# Fitting a minibinder to an Mrr domain

The surface this binder covers has an exposed strand edge, a pair of tryptophans and a neighboring helical patch of nonpolar and charged side chains. It belongs to a bacterial type IV restriction endonuclease Mrr domain-containing protein. The 88-residue minibinder pairs its second strand with that edge and rests its third helix alongside.

Target: MHYTYLVEAKWHSVKTGNADLHVFQGKLEQKVAWARGVFISWAGFTRDGLEAWGKGKRVICVSGYDLVLMLKNNISFRILMEEKIRRAAETRNLYVKIDEIYPDIIK

Starting binder: SKEMADFLADLQAFTSGGTENYEERLNGLIARAKAILKKFGVPVTIDEKEQSLSFDTEGLSIDAKLVPVALVLLLQLRSEYDAAKAAQ

All structures and effects of replacements here are computed predictions, not measurements. Each trial is compared with the reference, the best design so far, and its replacements carry forward only if it improves on that design.

## The strand edge and the helix beside it

Q: What is your best estimate of how isoleucine in place of Gln51, with valine in place of Phe55, affects binding?

A: It weakens it greatly, by this estimate. In the reference, Gln51 and Phe55 pair backbones with target Trp11 and Val7, respectively, and pack against them. The variant cannot be placed reliably on the target, so no new contacts are available to explain the loss.

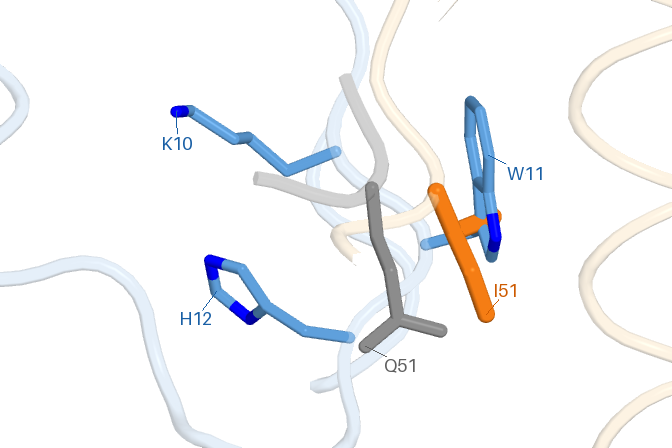
Isoleucine in place of Gln51, overlaid on the earlier pose near target Lys10, Trp11 and His12, with the old side chain gray, the new orange and target residues blue. The close-ups each come from a single predicted structure, whose polar contacts are dashed; the description keeps to bonds found in a majority of the models.

Q: Tell me plainly, do glycine in place of Gln51 and lysine in place of Gln76 help or harm?

A: Neither, really, in the prediction. Gly51 gives up packing but keeps the backbone bond to target Trp11 and adds one to target His12. Lys76 still lies against both target tryptophans and hydrogen-bonds to the backbone of Trp11. These gains may offset contacts lost by binder Val72 and Glu80.

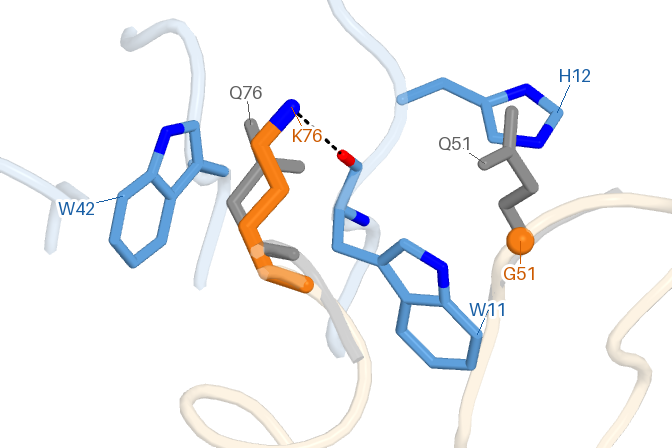
Glycine in place of Gln51 and lysine in place of Gln76, beside target Trp11, His12 and Trp42.

Q: Should I expect isoleucine in place of Lys65 to boost binding?

A: Yes, a boost is predicted. Lys65, on the third helix, has no stable partner, whereas isoleucine nestles against target Tyr5, Val7, Val38 and Phe77. This greasy patch probably suits a branched hydrocarbon better than a charge. Ile65 joins the reference.

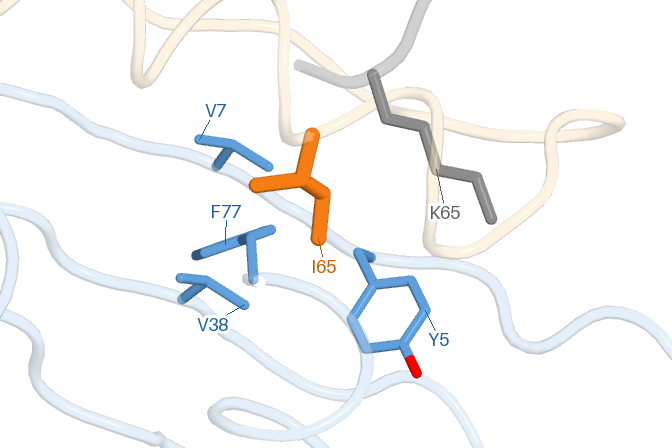
Isoleucine in place of Lys65, among target Tyr5, Val7, Val38 and Phe77.

Q: Verdict on glutamine in place of Glu50, with lysine in place of Ile65?

A: Detrimental, as modelled. Loop position 50 only grazes the target either way, while lysine abandons the nonpolar patch. Given the previous trial, lysine is the likely cause.

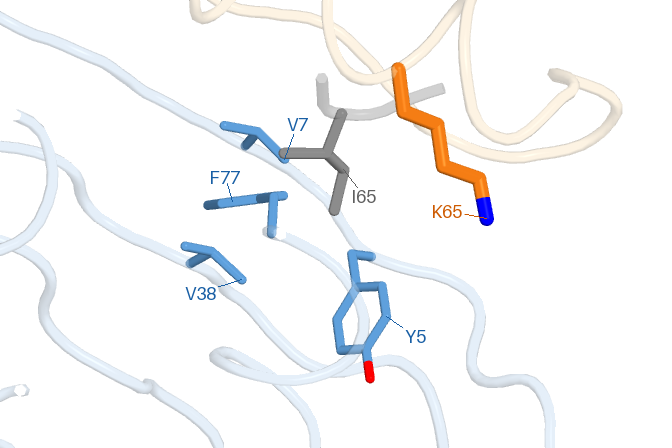
Lysine in place of Ile65, with target Tyr5, Val7, Val38 and Phe77.

Q: Is asparagine in place of Asp56 an improvement or a regression?

A: A predicted regression. On the second strand, Asp56 forms a salt bridge with target Lys31. Asparagine is similar in size but neutral, and merely brushes that lysine and the target strand, suggesting that the charge matters.

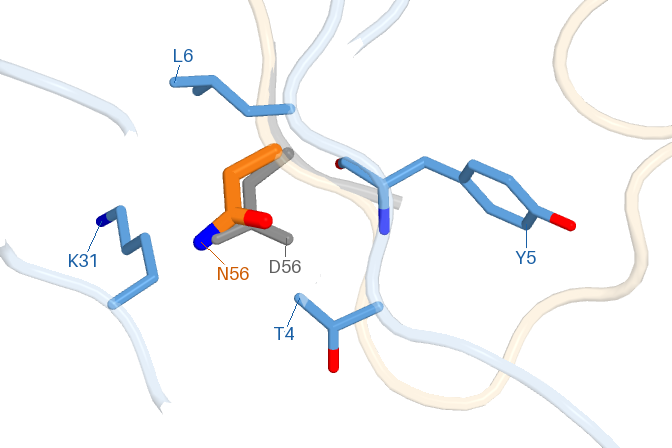
Asparagine in place of Asp56, near target Thr4, Tyr5, Leu6 and Lys31.

## Around the third helix

Q: Would you estimate that serine in place of Gly59, with tyrosine in place of Leu75, strengthens, weakens or preserves binding?

A: Preserves it, by this estimate. Ser59 gives the loop a new backbone hydrogen bond to target His2, with no evident net benefit. Tyr75 leans on target Trp11, as leucine does.

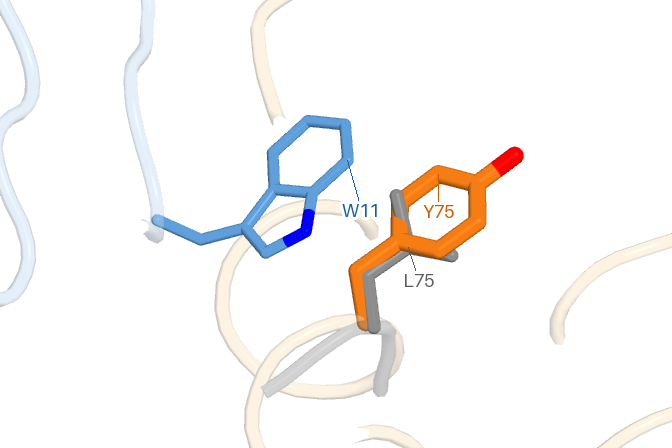
Tyrosine in place of Leu75, beside target Trp11.

Q: Plainly, does glutamate in place of Ile62 help or harm?

A: It helps predicted binding greatly. Isoleucine rests against target Tyr5, Arg78 and Met81. Glutamate instead hydrogen-bonds to target Ser76 and the backbone of Phe77, and forms a salt bridge with Arg78. The backbones of binder Thr57 and Leu60 also gain bonds to that arginine. An acid plausibly suits this spot because a target helix begins here, exposing backbone NH groups. Glu62 joins the reference.

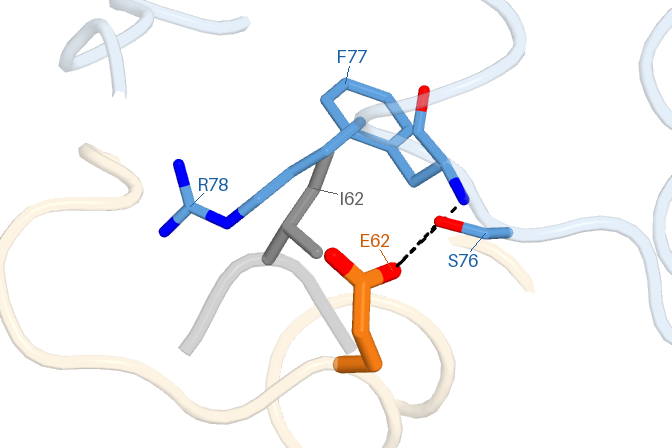
Glutamate in place of Ile62, with the old binder overlaid on the new pose, near target Ser76, Phe77 and Arg78.

Q: Should I expect a boost from isoleucine in place of Leu53 and methionine in place of Glu62?

A: No, expect a steep decline. Ile53 keeps the backbone pairing with target Ala9 and adds packing there and on Trp11. Met62 reverts to the contacts that Ile62 made, and the polar network disappears. That loss is the likelier cause, though the replacements are tested together.

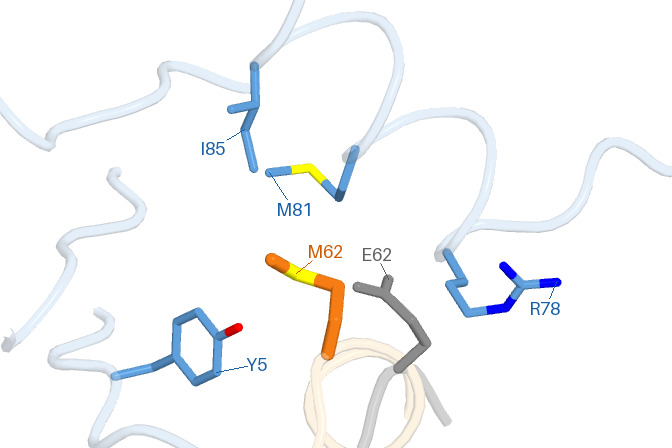
Methionine in place of Glu62, with the old binder overlaid on the new pose, near target Tyr5, Arg78, Met81 and Ile85.

Q: Verdict on phenylalanine in place of Leu73?

A: Neutral, as computed. The ring keeps leucine's contacts with target Trp42, Leu67 and Leu71 and also reaches Val68, but the extra bulk apparently adds little.

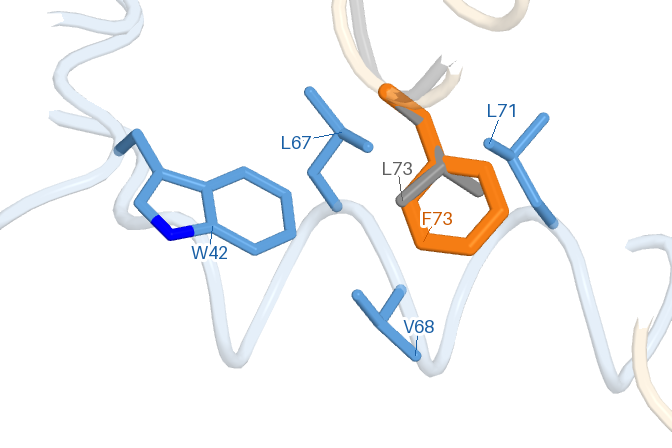
Phenylalanine in place of Leu73, among target Trp42, Leu67, Val68 and Leu71.

Q: Is glutamate in place of Asp47, with glycine in place of Ala70, an improvement or a regression?

A: Neither; it is predicted to perform on par. Position 47, on the first strand, loses a faint contact with target Trp11. Gly70 gives up most of alanine's contact with target Leu71, seemingly at little cost.

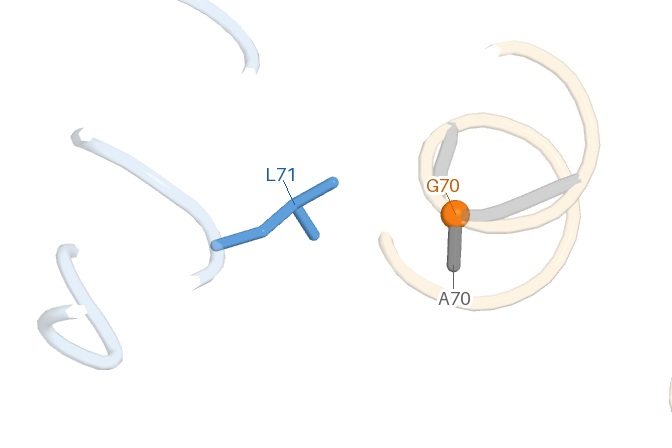
Glycine in place of Ala70, beside target Leu71.

## The strands and the connecting loop

Q: What is your best estimate for leucine in place of Thr57?

A: It weakens binding greatly, by this estimate. Just past the second strand, threonine hydrogen-bonds to the backbone of target Tyr5 through both its backbone and its hydroxyl. Leucine keeps the former bond and adds packing on target Val7 and Phe77, but has no hydroxyl. Binder Leu73 also loses touch with target Leu71. Added packing apparently cannot make up for a well-placed polar group.

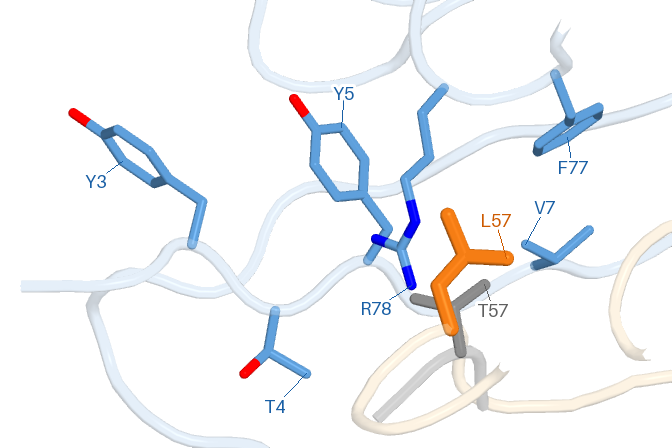
Leucine in place of Thr57, near target Tyr5, Val7, Phe77 and Arg78.

Q: Tell me plainly, do leucine in place of Gln51 and aspartate in place of Glu62 help or harm?

A: Neither, really, as modelled. Leu51 keeps glutamine's contacts with target Trp11 and His12. The shorter Asp62 retains only the bond to target Ser76. The salt bridge may therefore be dispensable, or new contacts from binder Glu50 and Leu53 may compensate.

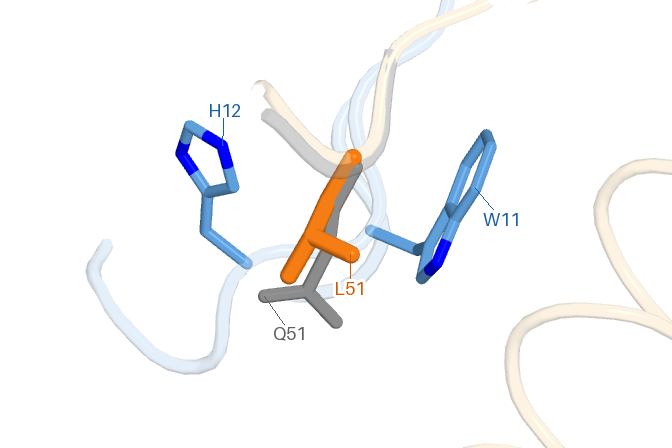
Leucine in place of Gln51, beside target Trp11 and His12.

Q: Should I expect tyrosine in place of Asp47 to boost binding?

A: No, expect no change. Aspartate only skims target Trp11, and tyrosine finds no lasting partner, consistent with a peripheral position.

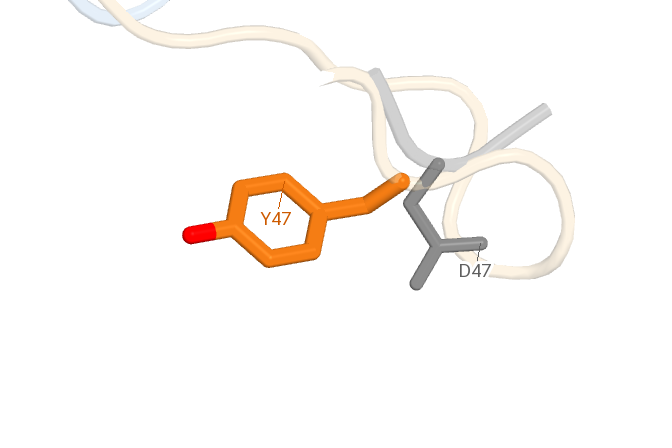
Tyrosine in place of Asp47, with no target residue close enough to draw.

## The helical face

Q: Verdict on leucine in place of Val69, with glutamine in place of Leu73?

A: Beneficial, in the prediction. Val69 touches target Leu67 and Leu71, while the longer leucine reaches Ile40, Leu67 and Phe77. Gln73 stays against target Trp42 and Leu71 but leaves Leu67. Fuller nonpolar packing at 69 could explain the gain, but neither replacement is tested alone. Both join the reference.

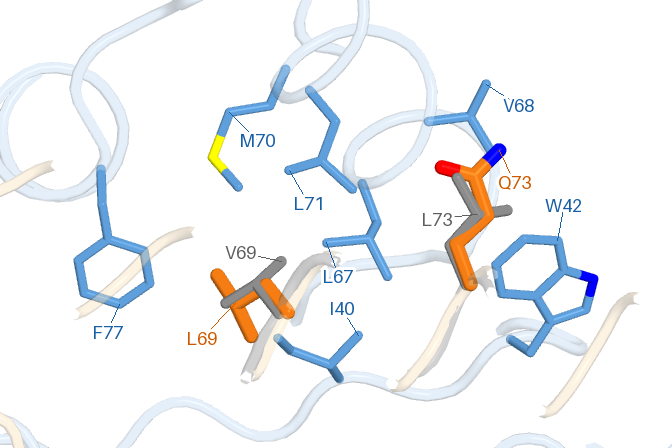
Leucine in place of Val69 and glutamine in place of Leu73, near target Ile40, Trp42, Leu67, Leu71 and Phe77.

Q: Is serine in place of Gln12 an improvement or a regression?

A: Neither; its computed binding is on par. From the first helix, Gln12 hydrogen-bonds to target Asn74 and the backbones of Leu71 and Lys72. Serine hardly reaches Lys72, and the contacts do not explain why this loss is tolerated.

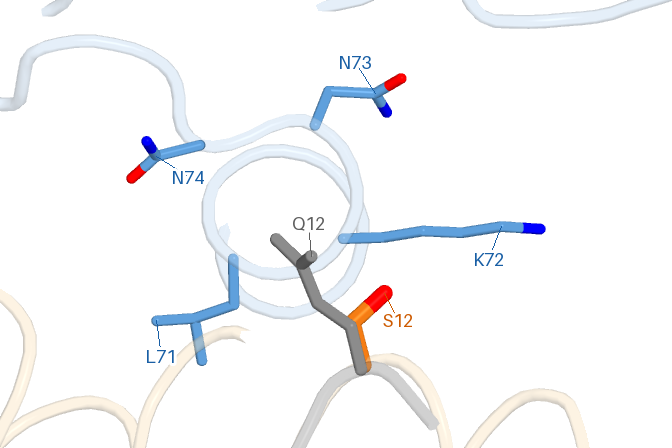
Serine in place of Gln12, near target Leu71, Lys72, Asn73 and Asn74.

Q: Would you estimate that arginine in place of Gln76 strengthens, weakens or preserves binding?

A: Preserves it, by this estimate. Arginine keeps the packing on target Trp11 and Trp42 and adds hydrogen bonds to Ser13 and the Trp11 backbone. These may simply replace bonds to water.

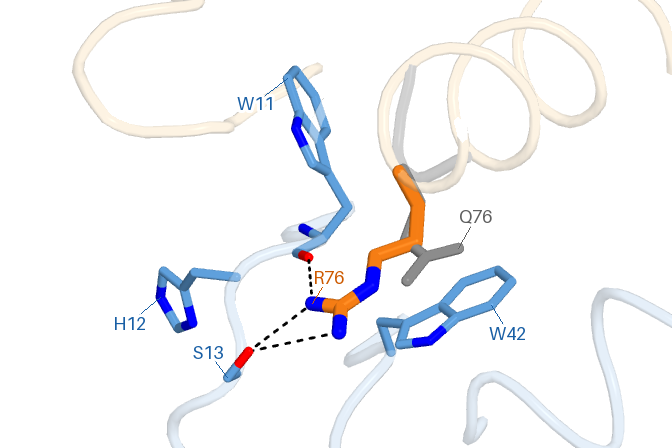
Arginine in place of Gln76, beside target Trp11, His12, Ser13 and Trp42.

## The whole interface

The best design carries Glu62, Ile65, Leu69 and Gln73, and its predicted binding is far better than that of the starting binder.

Final binder: SKEMADFLADLQAFTSGGTENYEERLNGLIARAKAILKKFGVPVTIDEKEQSLSFDTEGLSEDAILVPLALVQLLQLRSEYDAAKAAQ

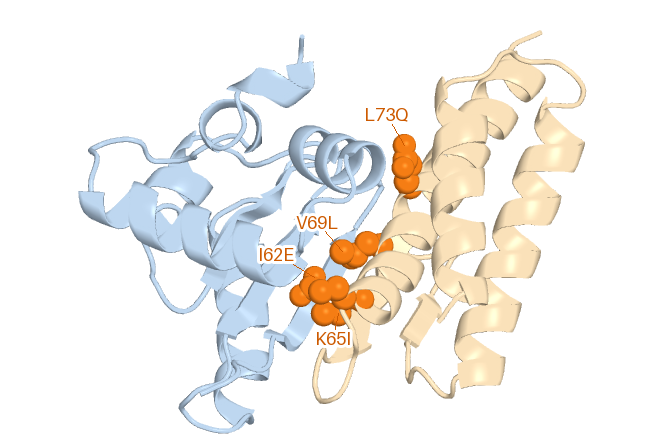
The final complex, with the target pale blue, the binder pale orange and side chains that differ from the start as orange spheres.

The predictions favor a binder whose backbone pairs with the target's strand edge through positions 51, 53, 55 and 57. Along it, they favor an acid at 56 facing target Lys31 and threonine's hydroxyl at 57. Keeping Phe55 is prudent, although its replacement is never tested alone.

On the third helix, they favor an acid at 62 beside target Ser76, a nonpolar side chain at 65 against target Phe77, and Leu69 together with Gln73. Binder positions 75 and 76 cover target Trp11 and accept the other large side chains tried, while 12 and 47 also appear tolerant.

The choices to avoid, by these predictions, are lysine at 65, a nonpolar residue at 62, a neutral amide at 56, leucine at 57, and Ile51 combined with Val55.